Student: What surface does this minibinder cover on its target, bacterial S-adenosylmethionine decarboxylase proenzyme?

The target sequence is: MNGLGLHILMEFHECSIDILDKLDTLEETMNEAAMVAGATIIKSIFHQFAPQGVTGVVVIAESHLAIHTWPEHGYAAVDFFTCNAEMNYQMSYQLIAEALRSNKHSYKSIERGLITNSRKQLNEL

The starting binder is: NLEEIERNRKEFAAFLKEVIEALQDRLDEIEGDSKYGNFPYLARAELLKDLIEDYEAQLEALAAASQ

In silico complex, binder last:
């Protein structure tokens, strides 16, 4: 990893509409997703919108996870931010896909905070 | 409807403020730790600063759009 952190953008389509509107279930799912990746959870913040939709953040030692749901579209977007590229975010992705009952999902990773000489000196010397 | 959209906007702004506060609290904890100079803690702090800035920008954009 050449930057300060990694941003995993996860897309979940064709999810269970009922699940995407259940704050308690989504909070539990996201906490479990963080734990299976090896993260230490600090706190979670979730909010239920009217008429539907949930937004939430799980703060972890390595940064945080975020979820936004659109039950009307059967869609959820998940962000996994970490300064530890060795975290098993792939296991988190699989767990979330199963919990949301998503039939169409994908992810990609983006490096954040690309810093050249000063960071590479700390890592490479 | 317009009333629901405006209520959701205010609720999202409040949510963003709560997230920013939580990330700032974590950043303060990291920067106060005796291990702060180590790579894992330094990387955590800098990533958090970057993300806080992103959330603050969203909050500002949301406030500007309300007027």
């Amino acid at each position: 990893m050449n930057g300060l952190g990694l941003h995993i953008l996860m897309e979940f389509h064709e999810c269970s509409i009922d699940i995407l509107d259940k704050l308690d279930t989504l909070e539990e799912t996201m906490n479990e997703a963080a734990m299976v990746a090896g993260a230490t959870i600090i706190k979670s913040i979730f909010h239920q919108f009217a008429p539907q939709g949930v937004t939430g953040v799980v703060v972890i030692a390595e940064s945080h996870l975020a979820i936004h749901t659109w039950p009307e579209h059967g869609y959820a977007a998940v962000d996994f931010f970490t300064c530890n590229a060795e975290m098993n975010y792939q296991m988190s992705y699989q767990l979330i896909a199963e919990a949301l009952r998503s039939n169409k999902h994908s992810y990609k990773s983006i490096e954040r905070g690309l810093i050249t000489n000063s960071r590479k000196q700390l890592n490479e010397l | 409807n317009l009333e629901e959209i405006e209520r959701n906007r205010k609720e999202f702004a409040a949510f963003l403020k709560e997230v920013i506060e939580a990330l700032q609290d974590r950043l303060d904890e990291i920067e106060g730790d005796s291990k702060y100079g180590n790579f894992p803690y330094l990387a955590r702090a800098e990533l958090l600063k970057d993300l806080i800035e992103d959330y603050e920008a969203q909050l500002e954009a949301l406030a500007a759009a309300s007027q």

Tutor: Two binder helices lie across a face of beta strands and adjoining loops, where nonpolar side chains mix with histidines. All structures and binding effects here are computed, not measured. Each variant is built on the best design so far, the reference, and compared with it.

Student: What comes of changing the binder's glutamate 4 to leucine, aspartate 50 to methionine and leucine 51 to threonine?

Tutor: The variant is a better predicted binder and becomes the reference. Binder Leu4 keeps target Ala50 but leaves Pro51, Met50 rests against target Arg112 in place of a salt bridge, and Thr51 keeps target His64 but loses Phe81. Binder Tyr55 also loses its hydrogen bond to target His64. These losses do not explain the gain.

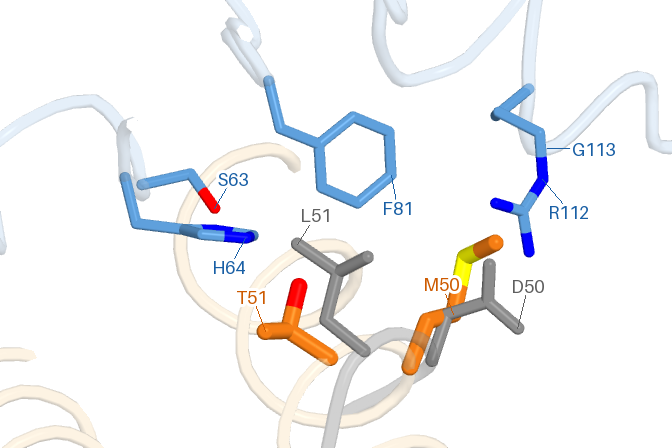
Leucine 51 to threonine and aspartate 50 to methionine, with old side chains gray, new ones orange, and target residues including His64, Phe81 and Arg112 blue. Dashes in these pictures mark polar contacts in a single prediction; the text counts only contacts that most of the models share.

Student: And phenylalanine 12 to tyrosine with threonine 51 to tyrosine?

Tutor: The pair is predicted to be beneficial, and both carry forward. Tyr12 keeps target Phe49 and Thr55 and adds His68. Tyr51 reaches target Phe81 as well as His64, and binder Tyr55 regains its hydrogen bond. Longer reach may help, though neither change is isolated.

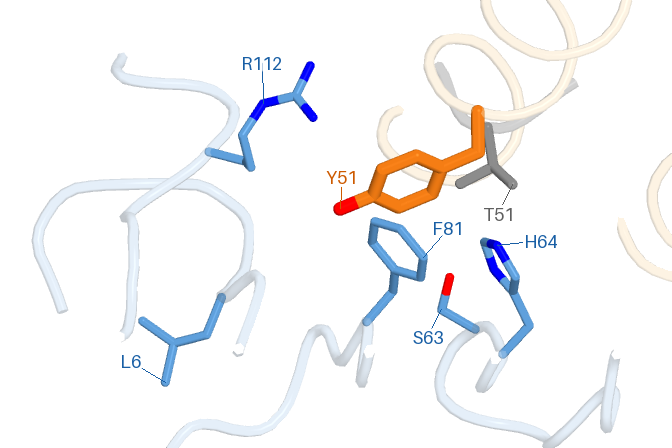
Threonine 51 to tyrosine, near target His64 and Phe81.

Student: What about phenylalanine 15 to tyrosine and phenylalanine 39 to tyrosine?

Tutor: That scores below the reference, which stays. Tyr15 retains target Ile45, Thr55 and Gly56, adds His47, and hydrogen-bonds to Thr55 and the Gly56 backbone. Binder Tyr39 only grazes the target. Burying a hydroxyl may cost more in lost water contacts than the new bonds repay.

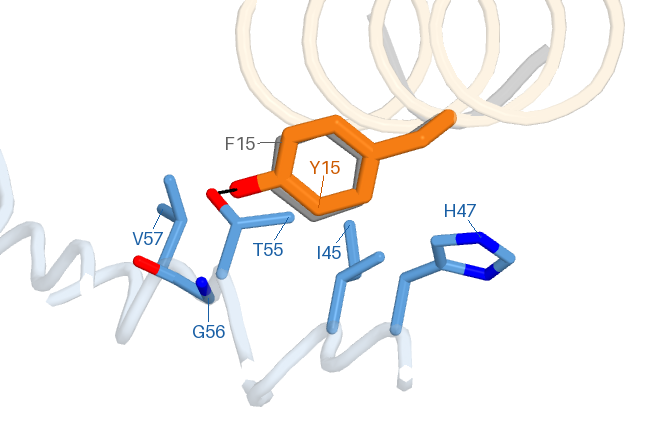
Phenylalanine 15 to tyrosine, with target Ile45, His47, Thr55 and Gly56.

Student: How do arginine 9 to leucine and arginine 26 to histidine fare?

Tutor: By the model, this variant is more likely to bind, and it is the new reference. Like the arginine, His26 touches target Ile42 and Ala61 and hydrogen-bonds to the Ala61 backbone. It adds contact with target Val59 and a bond to the Ile60 backbone. Binder position 9 has no lasting contact either way, so the compact ring is the likelier contributor.

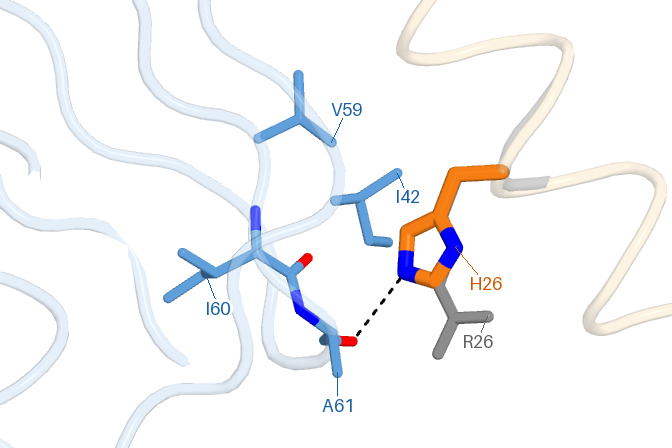
Arginine 26 to histidine, beside target Ile42, Val59, Ile60 and Ala61.

Student: Suppose the changes are leucine 23 to histidine, tyrosine 55 to phenylalanine and alanine 63 to glutamate.

Tutor: They are predicted to be strongly deleterious. His23 loses leucine's contact with target Val59, and Phe55 lacks the hydroxyl that bonds to target His64. Binder His26 also loses its bond to target Ile60, while binder Glu63 stays off the interface.

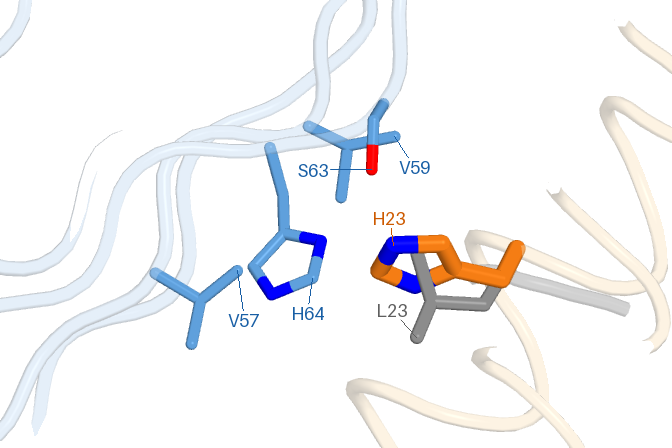
Leucine 23 to histidine, near target Val59 and His64.

Student: And leucine 23 to histidine and tyrosine 55 to phenylalanine with glutamate 56 to lysine?

Tutor: This is also a far poorer predicted binder than the reference. His23 now hydrogen-bonds to target His64, but the same three interactions disappear. Binder position 56 has no stable target partner before or after.

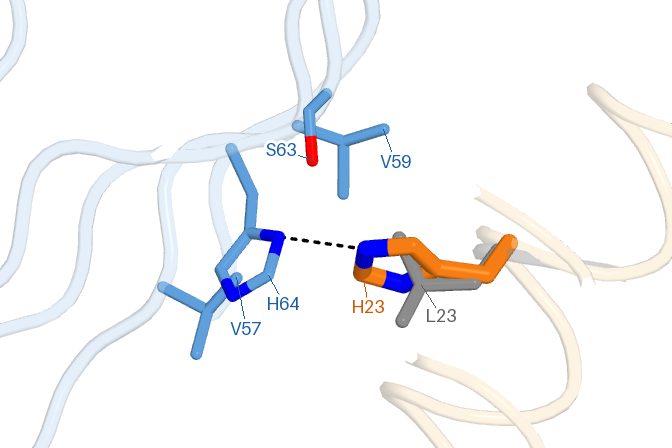
Leucine 23 to histidine, with target Val59, Ser63 and His64.

Student: What do leucine 23 to histidine and tyrosine 55 to phenylalanine do by themselves?

Tutor: They score far below the reference, with the same losses at target Val59, Ile60 and His64. The pair therefore suffices for a large drop without either charge change.

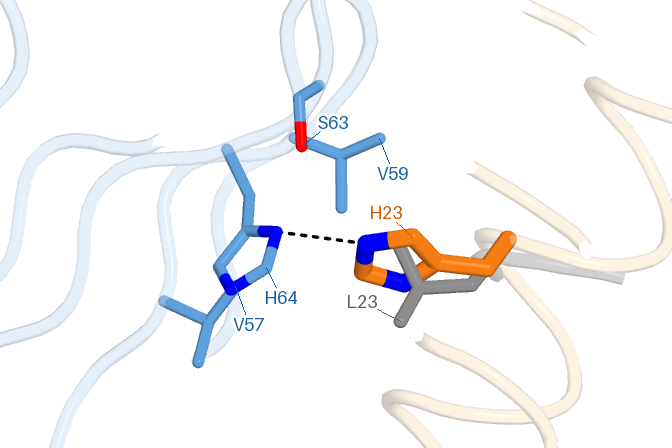
Leucine 23 to histidine, beside target Val57, Val59 and His64.

Student: Then how about leucine 2 to lysine with tyrosine 55 to phenylalanine?

Tutor: The model finds it less likely to bind. Binder position 2 sits outside the interface. Phe55 still touches target His64 but cannot hydrogen-bond to it, which suggests the hydroxyl matters. Binder Leu23 also parts from that histidine, and binder His26 loses its bond to target Ile60.

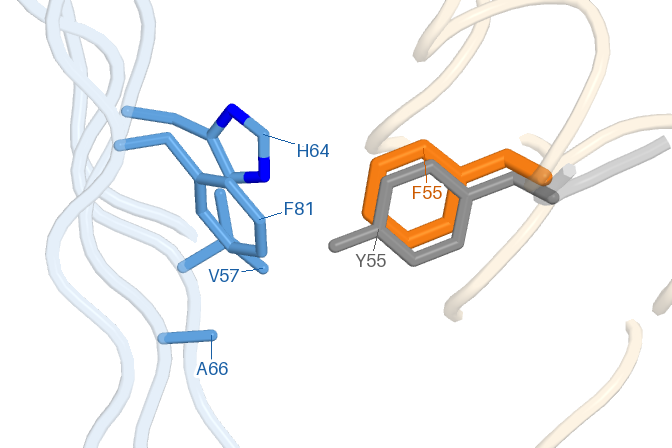
Tyrosine 55 to phenylalanine, near target His64 and Phe81.

Student: What follows from leucine 4 to tryptophan and glutamate 11 to threonine?

Tutor: A far poorer predicted binder. Trp4 touches target Pro51 as well as Ala50, but Thr11 hardly reaches target His47, which glutamate hydrogen-bonds to. Binder Tyr55 loses its hydrogen bond too. Threonine is plausibly too short, although the bulky tryptophan may share responsibility.

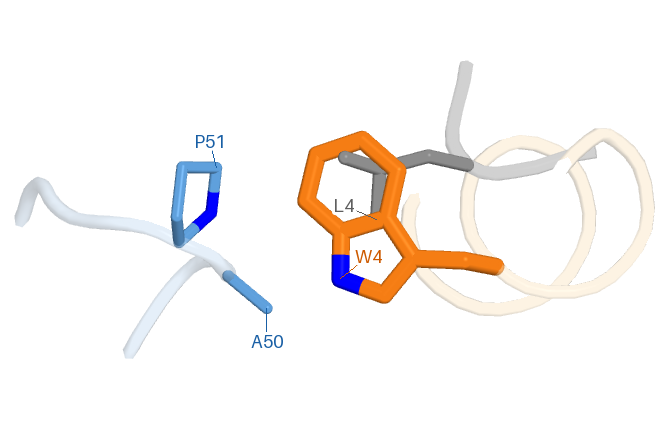
Leucine 4 to tryptophan, beside target Ala50 and Pro51.

Student: And leucine 23 to histidine with asparagine 38 to threonine?

Tutor: Together they are predicted to be deleterious. Binder position 38, in a loop, holds no target contact. His23 keeps both target Val59 and His64 here, yet binder His26 loses both backbone bonds. A polar ring at 23 may unsettle its neighbor one helical turn away.

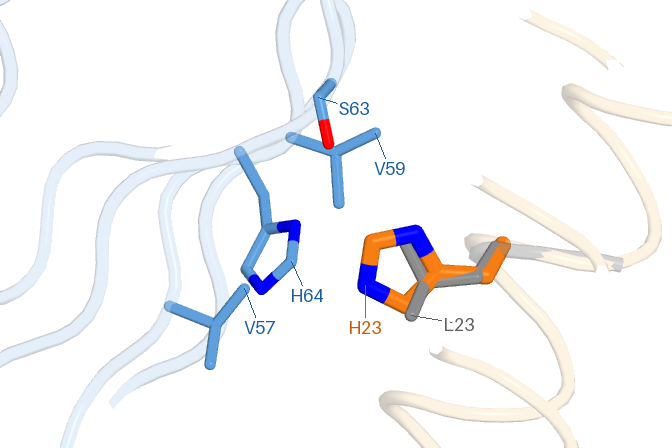
Leucine 23 to histidine, with target Val59 and His64.

Student: What of phenylalanine 15 to valine, leucine 47 to isoleucine and leucine 48 to histidine?

Tutor: The trio scores below the reference. Val15 gives up target Ile45, Thr55 and Gly56, touching only His47. Binder Ile47 trades target Leu4 and Gly5 for Ser63 and Thr82, and binder His48 settles against target Ser63. Losing the broad ring over the strands is a plausible cause, but it is not isolated.

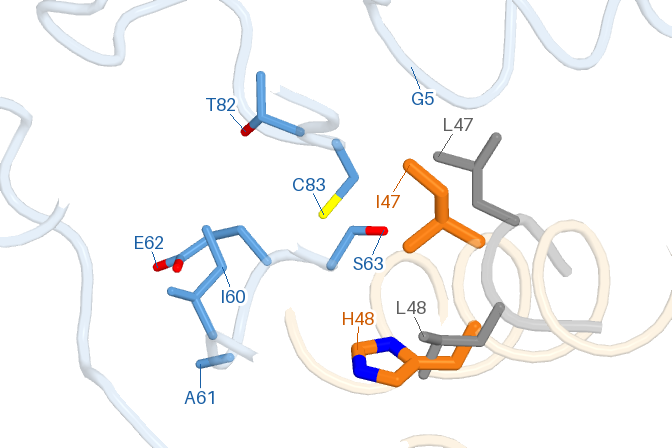
Leucine 47 to isoleucine and leucine 48 to histidine, near target Gly5, Ser63, Thr82 and Cys83.

Student: How about leucine 48 to alanine and tyrosine 51 to serine?

Tutor: They are predicted to be about neutral, so the reference stands. Binder position 48 only brushes target Ser63 either way. Ser51 replaces ring contacts with target His64 and Phe81 by hydrogen bonds to Ser63 and His64, which may compensate.

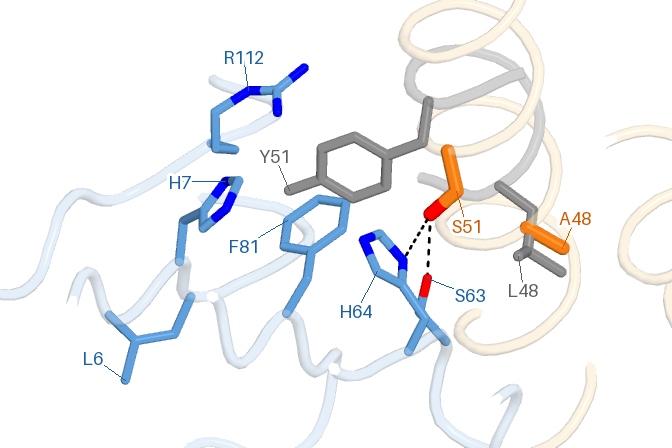
Tyrosine 51 to serine and leucine 48 to alanine, with target Ser63, His64 and Phe81.

Student: And asparagine 1 to serine with leucine 23 to histidine?

Tutor: That variant is far less likely to bind, by the model. Binder position 1 lies off the interface. His23 bonds to target His64 but leaves Val59, and binder His26 again loses its bond to target Ile60. With binder Tyr55 intact, this points to histidine 23 as costly in itself.

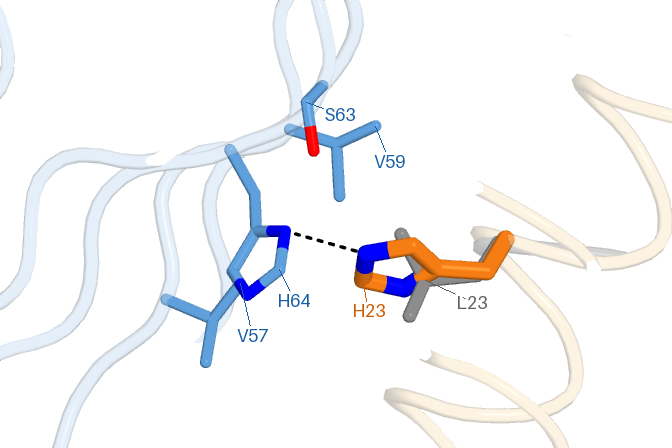
Leucine 23 to histidine, among target Val57, Val59, Ser63 and His64.

Student: What happens with leucine 4 to methionine and leucine 42 to phenylalanine?

Tutor: The variant scores about level with the reference and is not kept. Met4 touches target Pro51 instead of Ala50, apparently an even swap of nonpolar contacts. Binder position 42 makes no persistent contact.

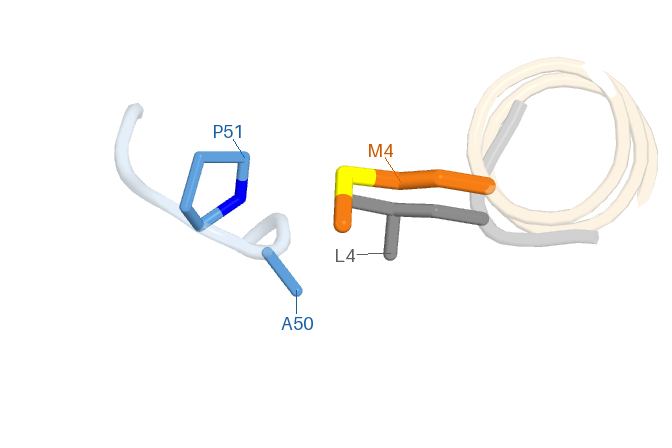
Leucine 4 to methionine, near target Ala50 and Pro51.

Student: What about asparagine 8 to threonine and tyrosine 55 to alanine?

Tutor: The prediction is strongly deleterious. Thr8 stays against target Phe49 but loses asparagine's hydrogen bond to the Ala50 backbone. Ala55 loses target His64 altogether. Either loss could matter.

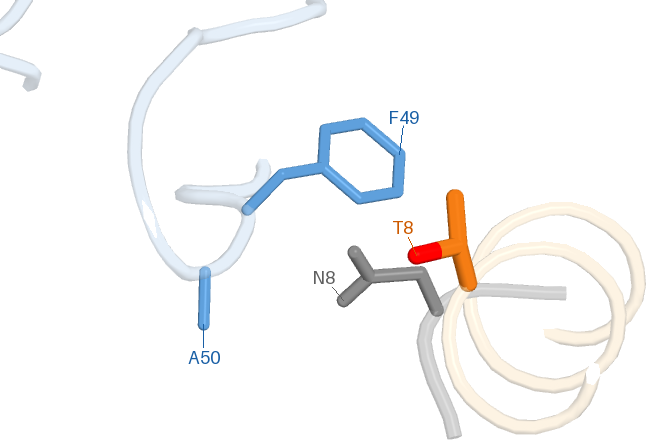
Asparagine 8 to threonine, beside target Phe49 and Ala50.

Student: And glutamate 18 to tyrosine with leucine 48 to glutamine?

Tutor: It is a poorer predicted binder. Tyr18 touches target Ile45 as glutamate does, and binder Gln48 gains a hydrogen bond to target Ser63, while binder Leu47 leaves target Gly5. These contacts offer no clear explanation.

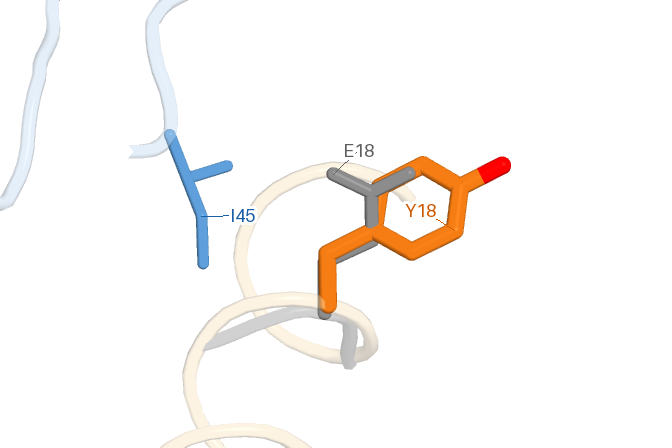
Glutamate 18 to tyrosine, next to target Ile45.

Student: Which design is best overall?

Tutor: The one carrying Leu4, Leu9, Tyr12, His26, Met50 and Tyr51. It is a far better predicted binder than the start, with a confidently modelled interface.

Its sequence is: NLELIERNLKEYAAFLKEVIEALQDHLDEIEGDSKYGNFPYLARAELLKMYIEDYEAQLEALAAASQ

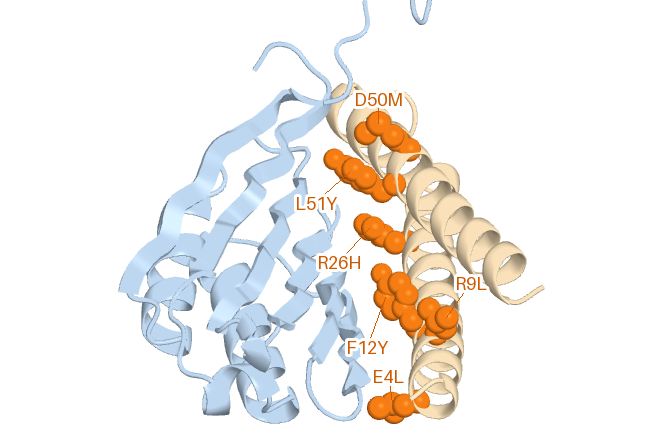
The final complex, with the target pale blue, the binder pale orange and side chains that differ from the start as orange spheres.

Student: So what does this target want from a binder?

Tutor: The changes come in groups, so single-position preferences are inferences. On the binder's first helix, the predictions favor nonpolar side chains over the strands: Phe15 on target Ile45, Thr55 and Gly56, and Leu23 on target Val59 and His64. Around these they favor aromatic Tyr12 on target Phe49, and hydrogen bonds from Asn8 to the target Ala50 backbone, Glu11 to target His47, and His26 to the target Ile60 and Ala61 backbone.

On the second helix, they favor Tyr55 offering both ring and hydroxyl to target His64, with Leu47 against target Leu4, Gly5 and Cys83. Binder position 51 appears to accept tyrosine or serine, and position 4 leucine or methionine. The predictions disfavor histidine at binder position 23, tyrosine or valine at 15, and removing the hydrogen-bonding groups found at 8, 11 and 55. An extra hydrogen bond alone does not ensure a better predicted binder.